Side-chain substitutions in a nanobody against a Microcystis DUF4351 protein

The nanobody covers two helical stretches of its target, a DUF4351 domain-containing protein from Microcystis. One presents glutamates, an isoleucine and a lysine; the other, near the end of the chain, presents an arginine and a glutamine among nonpolar residues. Nothing here is measured in a lab: the structures are predicted, and each effect is judged from a model's assessment of the interface.

Target sequence: MMTLSPELQSSLESKIKQFEEERTMPLISNMELRGRKIGEEIGELRGIERGKEIGVLEKSRDAIKTVLTVRFGQISSEIEEIIGKMTNPTILEELLKLAATANSLAEFRQSLARIQ

Starting nanobody: QVQLQESGGGLVQAGGSLRLSCAASGSSISNYDTTWYRQAPGKQREWVATMYINGNIMYASSVEGRFTLSRDNAKNTVYLQMNSLKPEDTAVYYCNLLDDDDNYWGQGTQVTVSS

The predicted pose of the binder on its target:
Amino acid sequence: MMTLSPELQSSLESKIKQFEEERTMPLISNMELRGRKIGEEIGELRGIERGKEIGVLEKSRDAIKTVLTVRFGQISSEIEEIIGKMTNPTILEELLKLAATANSLAEFRQSLARIQ
Amino acid sequence: QVQLQESGGGLVQAGGSLRLSCAASGSSISNYDTTWYRQAPGKQREWVATMYINGNIMYASSVEGRFTLSRDNAKNTVYLQMNSLKPEDTAVYYCNLLDDDDNYWGQGTQVTVSS
Repeated sequence: MMTLSPELQSSLESKIKQFEEERTMPLISNMELRGRKIGEEIGELRGIERGKEIGVLEKSRDAIKTVLTVRFGQISSEIEEIIGKMTNPTILEELLKLAATANSLAEFRQSLARIQ
Repeated sequence: QVQLQESGGGLVQAGGSLRLSCAASGSSISNYDTTWYRQAPGKQREWVATMYINGNIMYASSVEGRFTLSRDNAKNTVYLQMNSLKPEDTAVYYCNLLDDDDNYWGQGTQVTVSS
């Protein structure tokens, strides 16, 4: 009956123990790593969504300014600053429609005053 | 024909106050949107505040909380009360009356705020 050498037995025991530690790695630690990765992905998606929202607002403001410039000429700093303060895309869409249909710049300006 | 006369400008220390007046003749100020603009040397004319014909008032972000528009219809005059003045408020201030057909400007009044 051959017995294992002390070195071979020690090496085998170390490999078994390493394997058991890898298999028994705490489930909580794996859930924490997944939670951090999910949190990072959610944060990235929210950042992309926020960037799209900002981009939509800027495009709407630019469209309003363009239509007003084509129809009425140079836009006052009053109109630029008031439009630049607006953060509601639905209101900006209504203003774009008004910029295209208003009979005068004064009519457009009166509607700006009412929205605030 | 409407004529506008601004007054009340001058030299004031930072933190001080001034009241600008815009007196109109030839028509009632209540028929117009009344706006103050200002222009510092070498800069573009900047919007300050507007009193709209419907009575609503809007201010530029740089002056909100420090400046107040008011109107006295009996005197046919619009006022700009300027409090907590800063050196950055140094400019020529212009009164403007605007409706669908007409766009009237005053000649301006100088405001100088020393630090």

Numbering is sequential along each chain, and every substitution is in the binder. At the start, the binder's framework residue W47 lies against target S77, E78, E81 and I82. Its CDR2 loop spans both helices, while its D33 in CDR1 and L98 in CDR3 meet target R109.

The first mutant combines Y52N and N54G in CDR2. Y52 hydrogen-bonds to target E78 and rests against R109 and A113, while N54 only grazes target Q110, A113 and R114. Next to the starting design, this mutant is predicted to bind far worse. The model cannot place it reliably. Losing the aromatic ring is a plausible cause, although glycine may also loosen the loop. Neither substitution is kept.

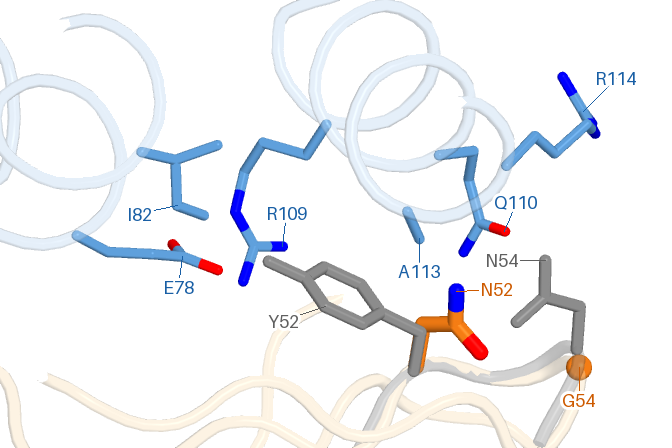
Y52N and N54G overlaid on the earlier pose, with old side chains gray, new ones orange, and target residues, including E78, R109 and A113, blue. Dashes in these pictures mark polar contacts in a single prediction; the description keeps to bonds found in a majority of the models.

T35V changes a CDR1 threonine that lightly brushes target R109. The resulting complex is predicted to hold together more tightly than the starting one. V35 now sits against target E78, while the hydrogen bonds from binder Y52 to target E78 and binder S61 to target E81 disappear. Valine swaps a hydroxyl for a methyl, so better nonpolar packing may outweigh those losses. This becomes the best design so far.

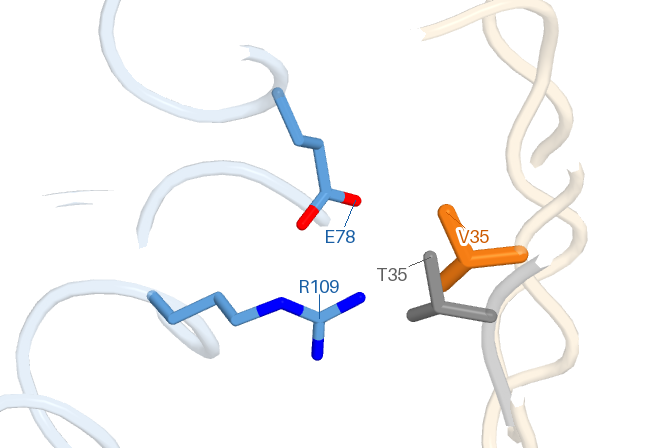
T35V with target E78 and R109.

D100G removes a CDR3 side chain that now leans on target A106. It appears to have essentially no effect on predicted binding. Glycine only skims target A106 and Q110, suggesting that the aspartate's contact contributes little. D100 stays.

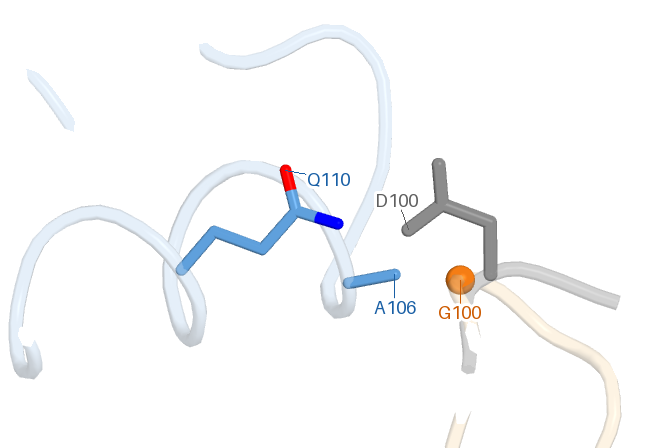
D100G with target A106 and Q110.

N56Y replaces a CDR2 asparagine that hydrogen-bonds to the backbone of target A113. Compared with the best design so far, the mutant is expected to bind worse. The tyrosine lies against target Q116 instead, which probably does not repay the loss of a short amide's well-placed hydrogen bond. N56 is retained.

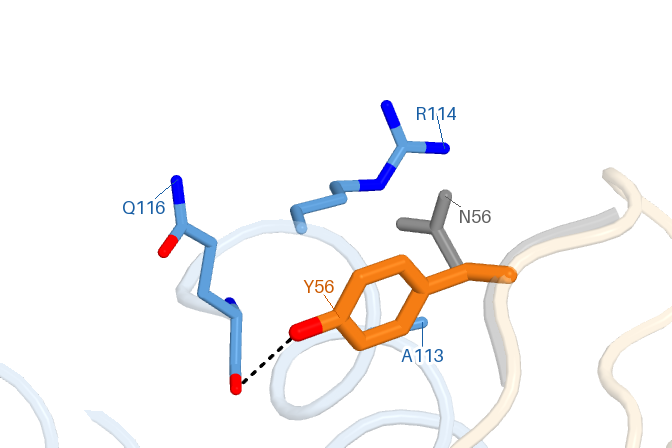
N56Y with target A113, R114 and Q116.

Y52W enlarges a CDR2 ring that at this stage rests on target A113. The modelled complex is tighter than that of the best design so far. Tryptophan covers target R109, L112 and A113. Elsewhere, binder N54 gains a hydrogen bond to the A113 backbone, and binder M58 leaves target Q116. The broad indole likely suits the nonpolar surface formed by leucine, alanine and the arginine's hydrocarbon stem. Y52W is carried forward with T35V.

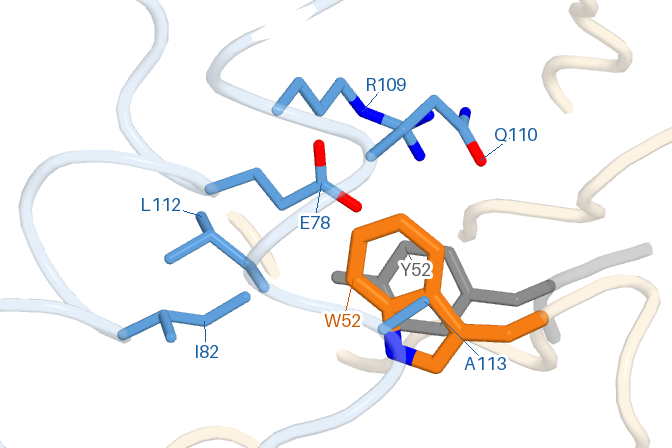
Y52W with target residues including R109, L112 and A113.

D33Y replaces the CDR1 aspartate that forms a salt bridge with target R109 and a hydrogen bond with Q110. It is predicted to impair binding severely. No dependable arrangement of the complex emerges. Tyrosine is both neutral and bulky, so lost charge pairing or crowding could be responsible. The substitution is dropped.

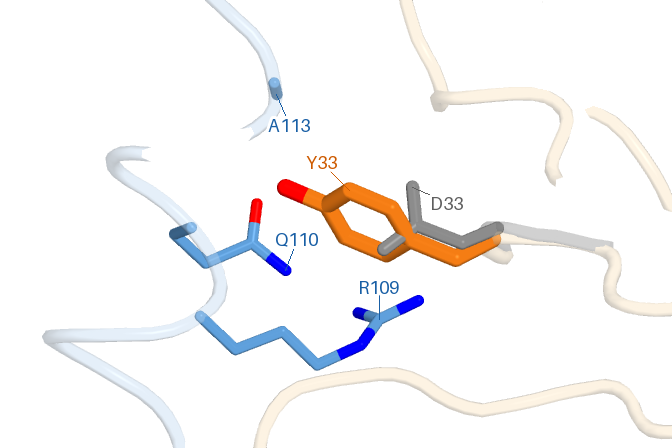
D33Y overlaid on the earlier pose, with target R109, Q110 and A113.

The next mutant pairs T50Y with D100N. T50 in CDR2 hydrogen-bonds to target E78, while D100 now just reaches target Q110. Against the best design so far, its computed binding is far worse, and its position on the target is uncertain. A large ring may not fit where threonine meets the glutamate. The earlier tolerance of glycine at position 100 points toward T50Y, but neither substitution is tested alone, and neither is kept.

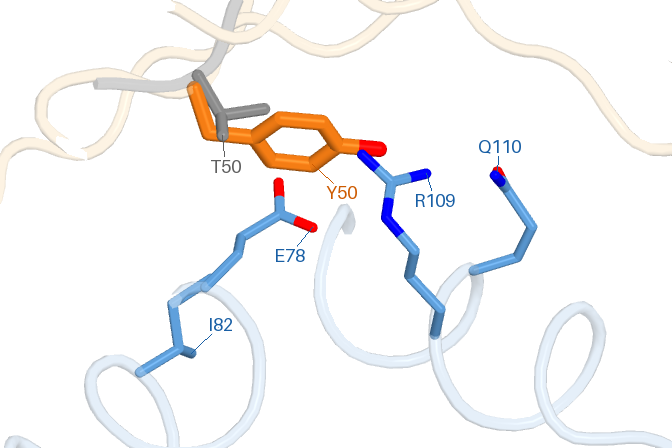
T50Y overlaid on the earlier pose, with target E78, I82, R109 and Q110.

V35I and W52M alter two packing residues: V35 touches target E78, and W52 covers target R109, L112 and A113. This complex is predicted to be much weaker than that of the best design so far. Its contacts cannot be read reliably. Flexible methionine may be a poor replacement for a flat ring, or isoleucine may crowd its neighbours. V35 and W52 remain.

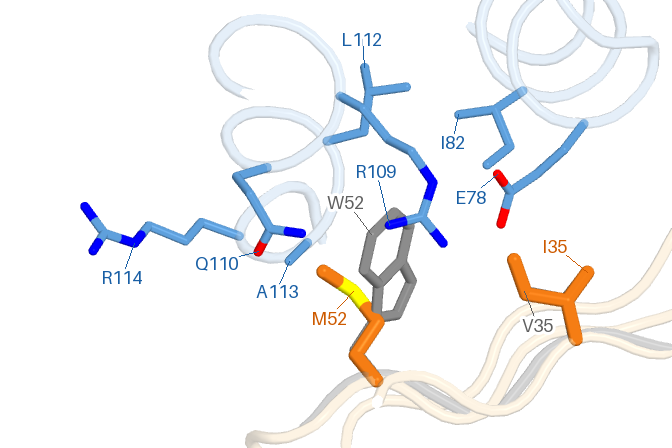
V35I and W52M overlaid on the earlier pose, with target residues including E78, R109, L112 and A113.

M58L puts a branched side chain in place of a CDR2 methionine lying against target I82 and I115. In the model, it appears to impair binding. Leucine keeps target I82 but trades I115 for Q116, and binder N54 loses its hydrogen bond to target A113. The longer, more pliable methionine probably fits the two isoleucines better, and it stays.

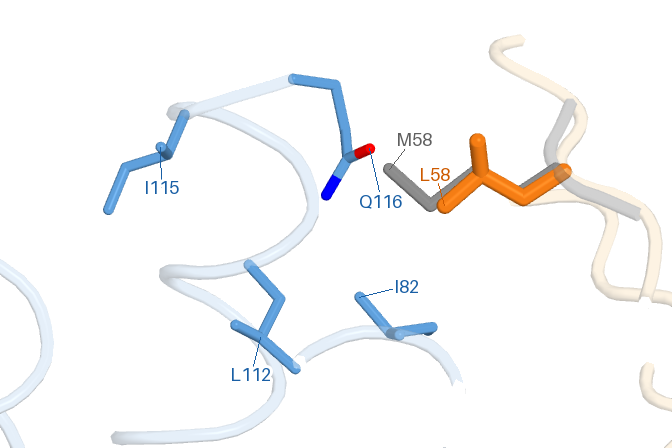
M58L with target I82, L112, I115 and Q116.

W52T puts a small polar residue where the indole spans target R109, L112 and A113. Next to the best design so far, the mutant is predicted to bind far worse. The model finds no convincing way to seat it. Because this substitution comes alone, it shows that position 52 matters, presumably because threonine cannot cover the same surface. W52 is retained.

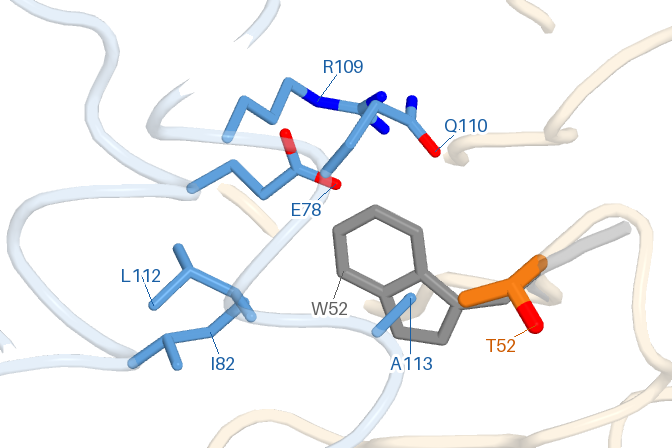
W52T overlaid on the earlier pose, with target residues including R109, L112 and A113.

N54I replaces a CDR2 amide that hydrogen-bonds to the backbone of target A113. The computed complex is about as tight as that of the best design so far. Isoleucine settles against the same alanine, so nonpolar contact may compensate for the missing bond. The design keeps N54.

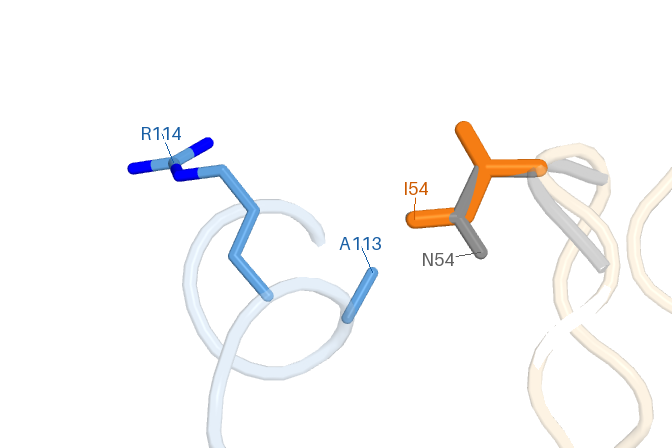
N54I with target A113 and R114.

D33N preserves the size but removes the charge of the residue that engages target R109 and Q110. It is expected to weaken binding greatly. No trustworthy binding geometry results. Asparagine adds almost no bulk, so the likeliest explanation is that the target's arginine needs a negative partner here. D33 stays.

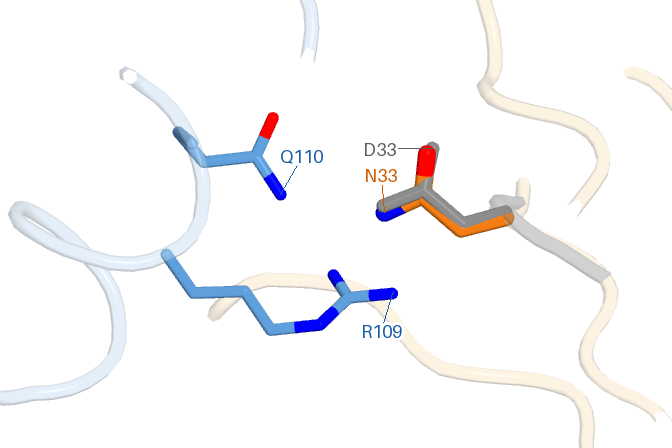
D33N overlaid on the earlier pose, with target R109 and Q110.

D33W exchanges that same partner of target R109 and Q110 for a large aromatic residue. Relative to the best design so far, predicted binding is far worse, and the model cannot settle on a placement. Tryptophan, tyrosine and asparagine differ in shape but all lack the carboxylate, which supports the charge explanation. The mutant is set aside.

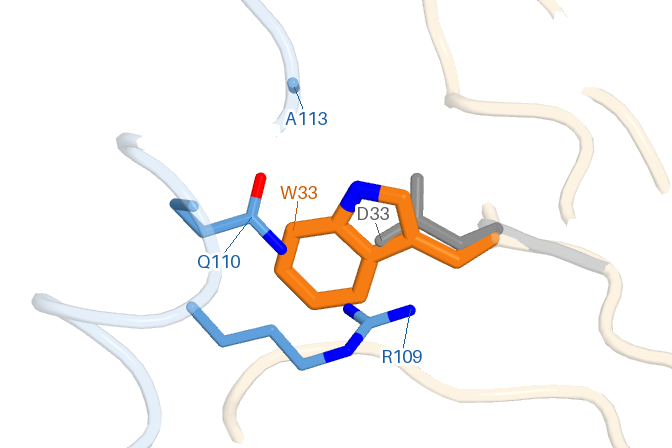
D33W overlaid on the earlier pose, with target R109, Q110 and A113.

W52F and N56Y come together in CDR2, where W52 covers target R109, L112 and A113, and N56 bonds to the A113 backbone. The complex is predicted to be far less tight than that of the best design so far, and its geometry is uncertain. N56Y is already unfavorable alone in an earlier background, and a smaller ring at position 52 may add to the cost. Neither is adopted.

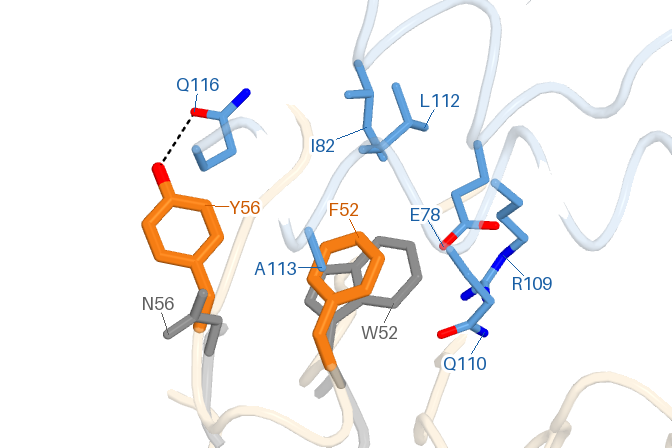
W52F and N56Y with target residues including R109, L112, A113 and Q116.

Y59F and L98R alter CDR2 and CDR3, respectively. Y59 hydrogen-bonds through its backbone to target K85, and L98 rests against target R109. Together they appear to improve predicted binding. F59 keeps the backbone bond, which needs no hydroxyl. R98 still lies along target R109, but brings two positive charges close together, which would ordinarily be unfavorable. These contacts do not explain the gain, and neither substitution can be credited alone. Both are carried forward.

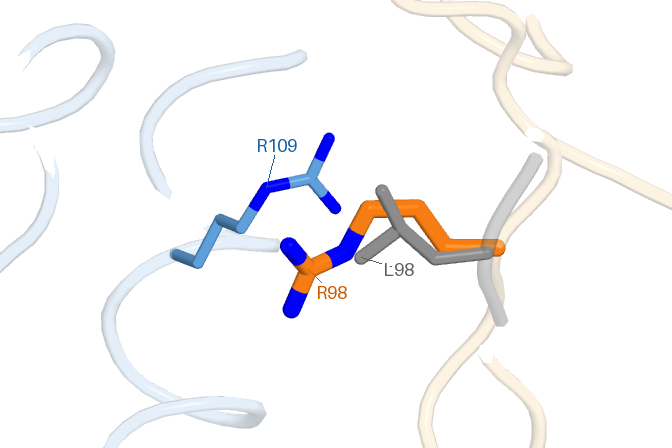
L98R with target R109.

D100Y puts a ring in place of the CDR3 aspartate, which currently touches target A106. The mutant is predicted to bind about as well as the best design so far. Tyrosine contacts both target A106 and Q110, yet like glycine it makes little difference, suggesting a permissive position. D100 is kept.

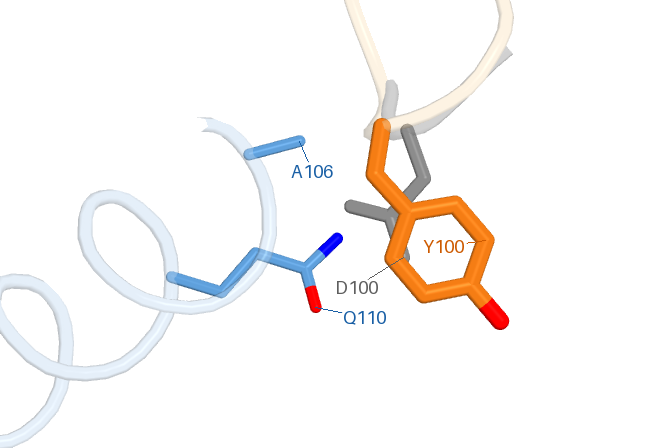
D100Y with target A106 and Q110.

The best design overall carries T35V, Y52W, Y59F and L98R. It is predicted to bind far better than the starting nanobody, and its confidently modelled interface also includes a salt bridge from binder framework residue E64 to target K85.

Final nanobody: QVQLQESGGGLVQAGGSLRLSCAASGSSISNYDTVWYRQAPGKQREWVATMWINGNIMFASSVEGRFTLSRDNAKNTVYLQMNSLKPEDTAVYYCNLRDDDDNYWGQGTQVTVSS

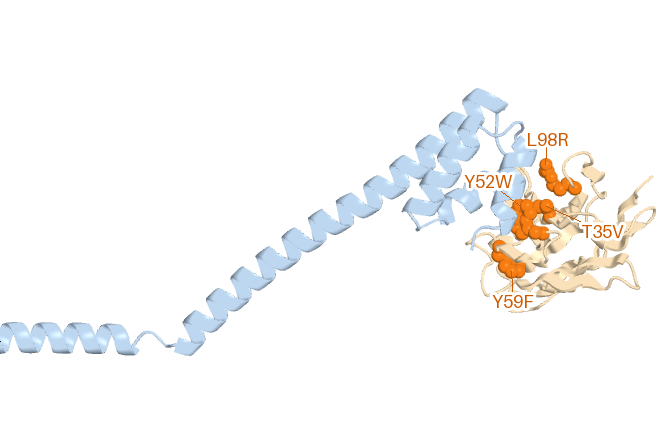
The final complex, with the target pale blue, the binder pale orange, and side chains that differ from the start as orange spheres.

Against this target, the predictions favor a binder built around the helix bearing R109, L112 and A113. Binder position 33 needs a negative charge, supplied by aspartate, facing the arginine, and position 52 does best with a broad tryptophan across all three residues. Around these anchors, the favored residues are valine at 35, a hydrogen-bonding asparagine at 56 and a flexible methionine at 58, with F59 and R98 supported only as a pair. Binder W47 and T50 contact the helix bearing target E78, although W47 is never varied and T50 is never varied alone.

Binder position 54 tolerates isoleucine, and position 100 tolerates glycine or tyrosine, without predicted gain. The changes to avoid are neutralizing position 33, putting a small residue at 52, replacing the amide at 56 with a ring, shortening 58 to leucine and, less certainly, adding bulk at 50.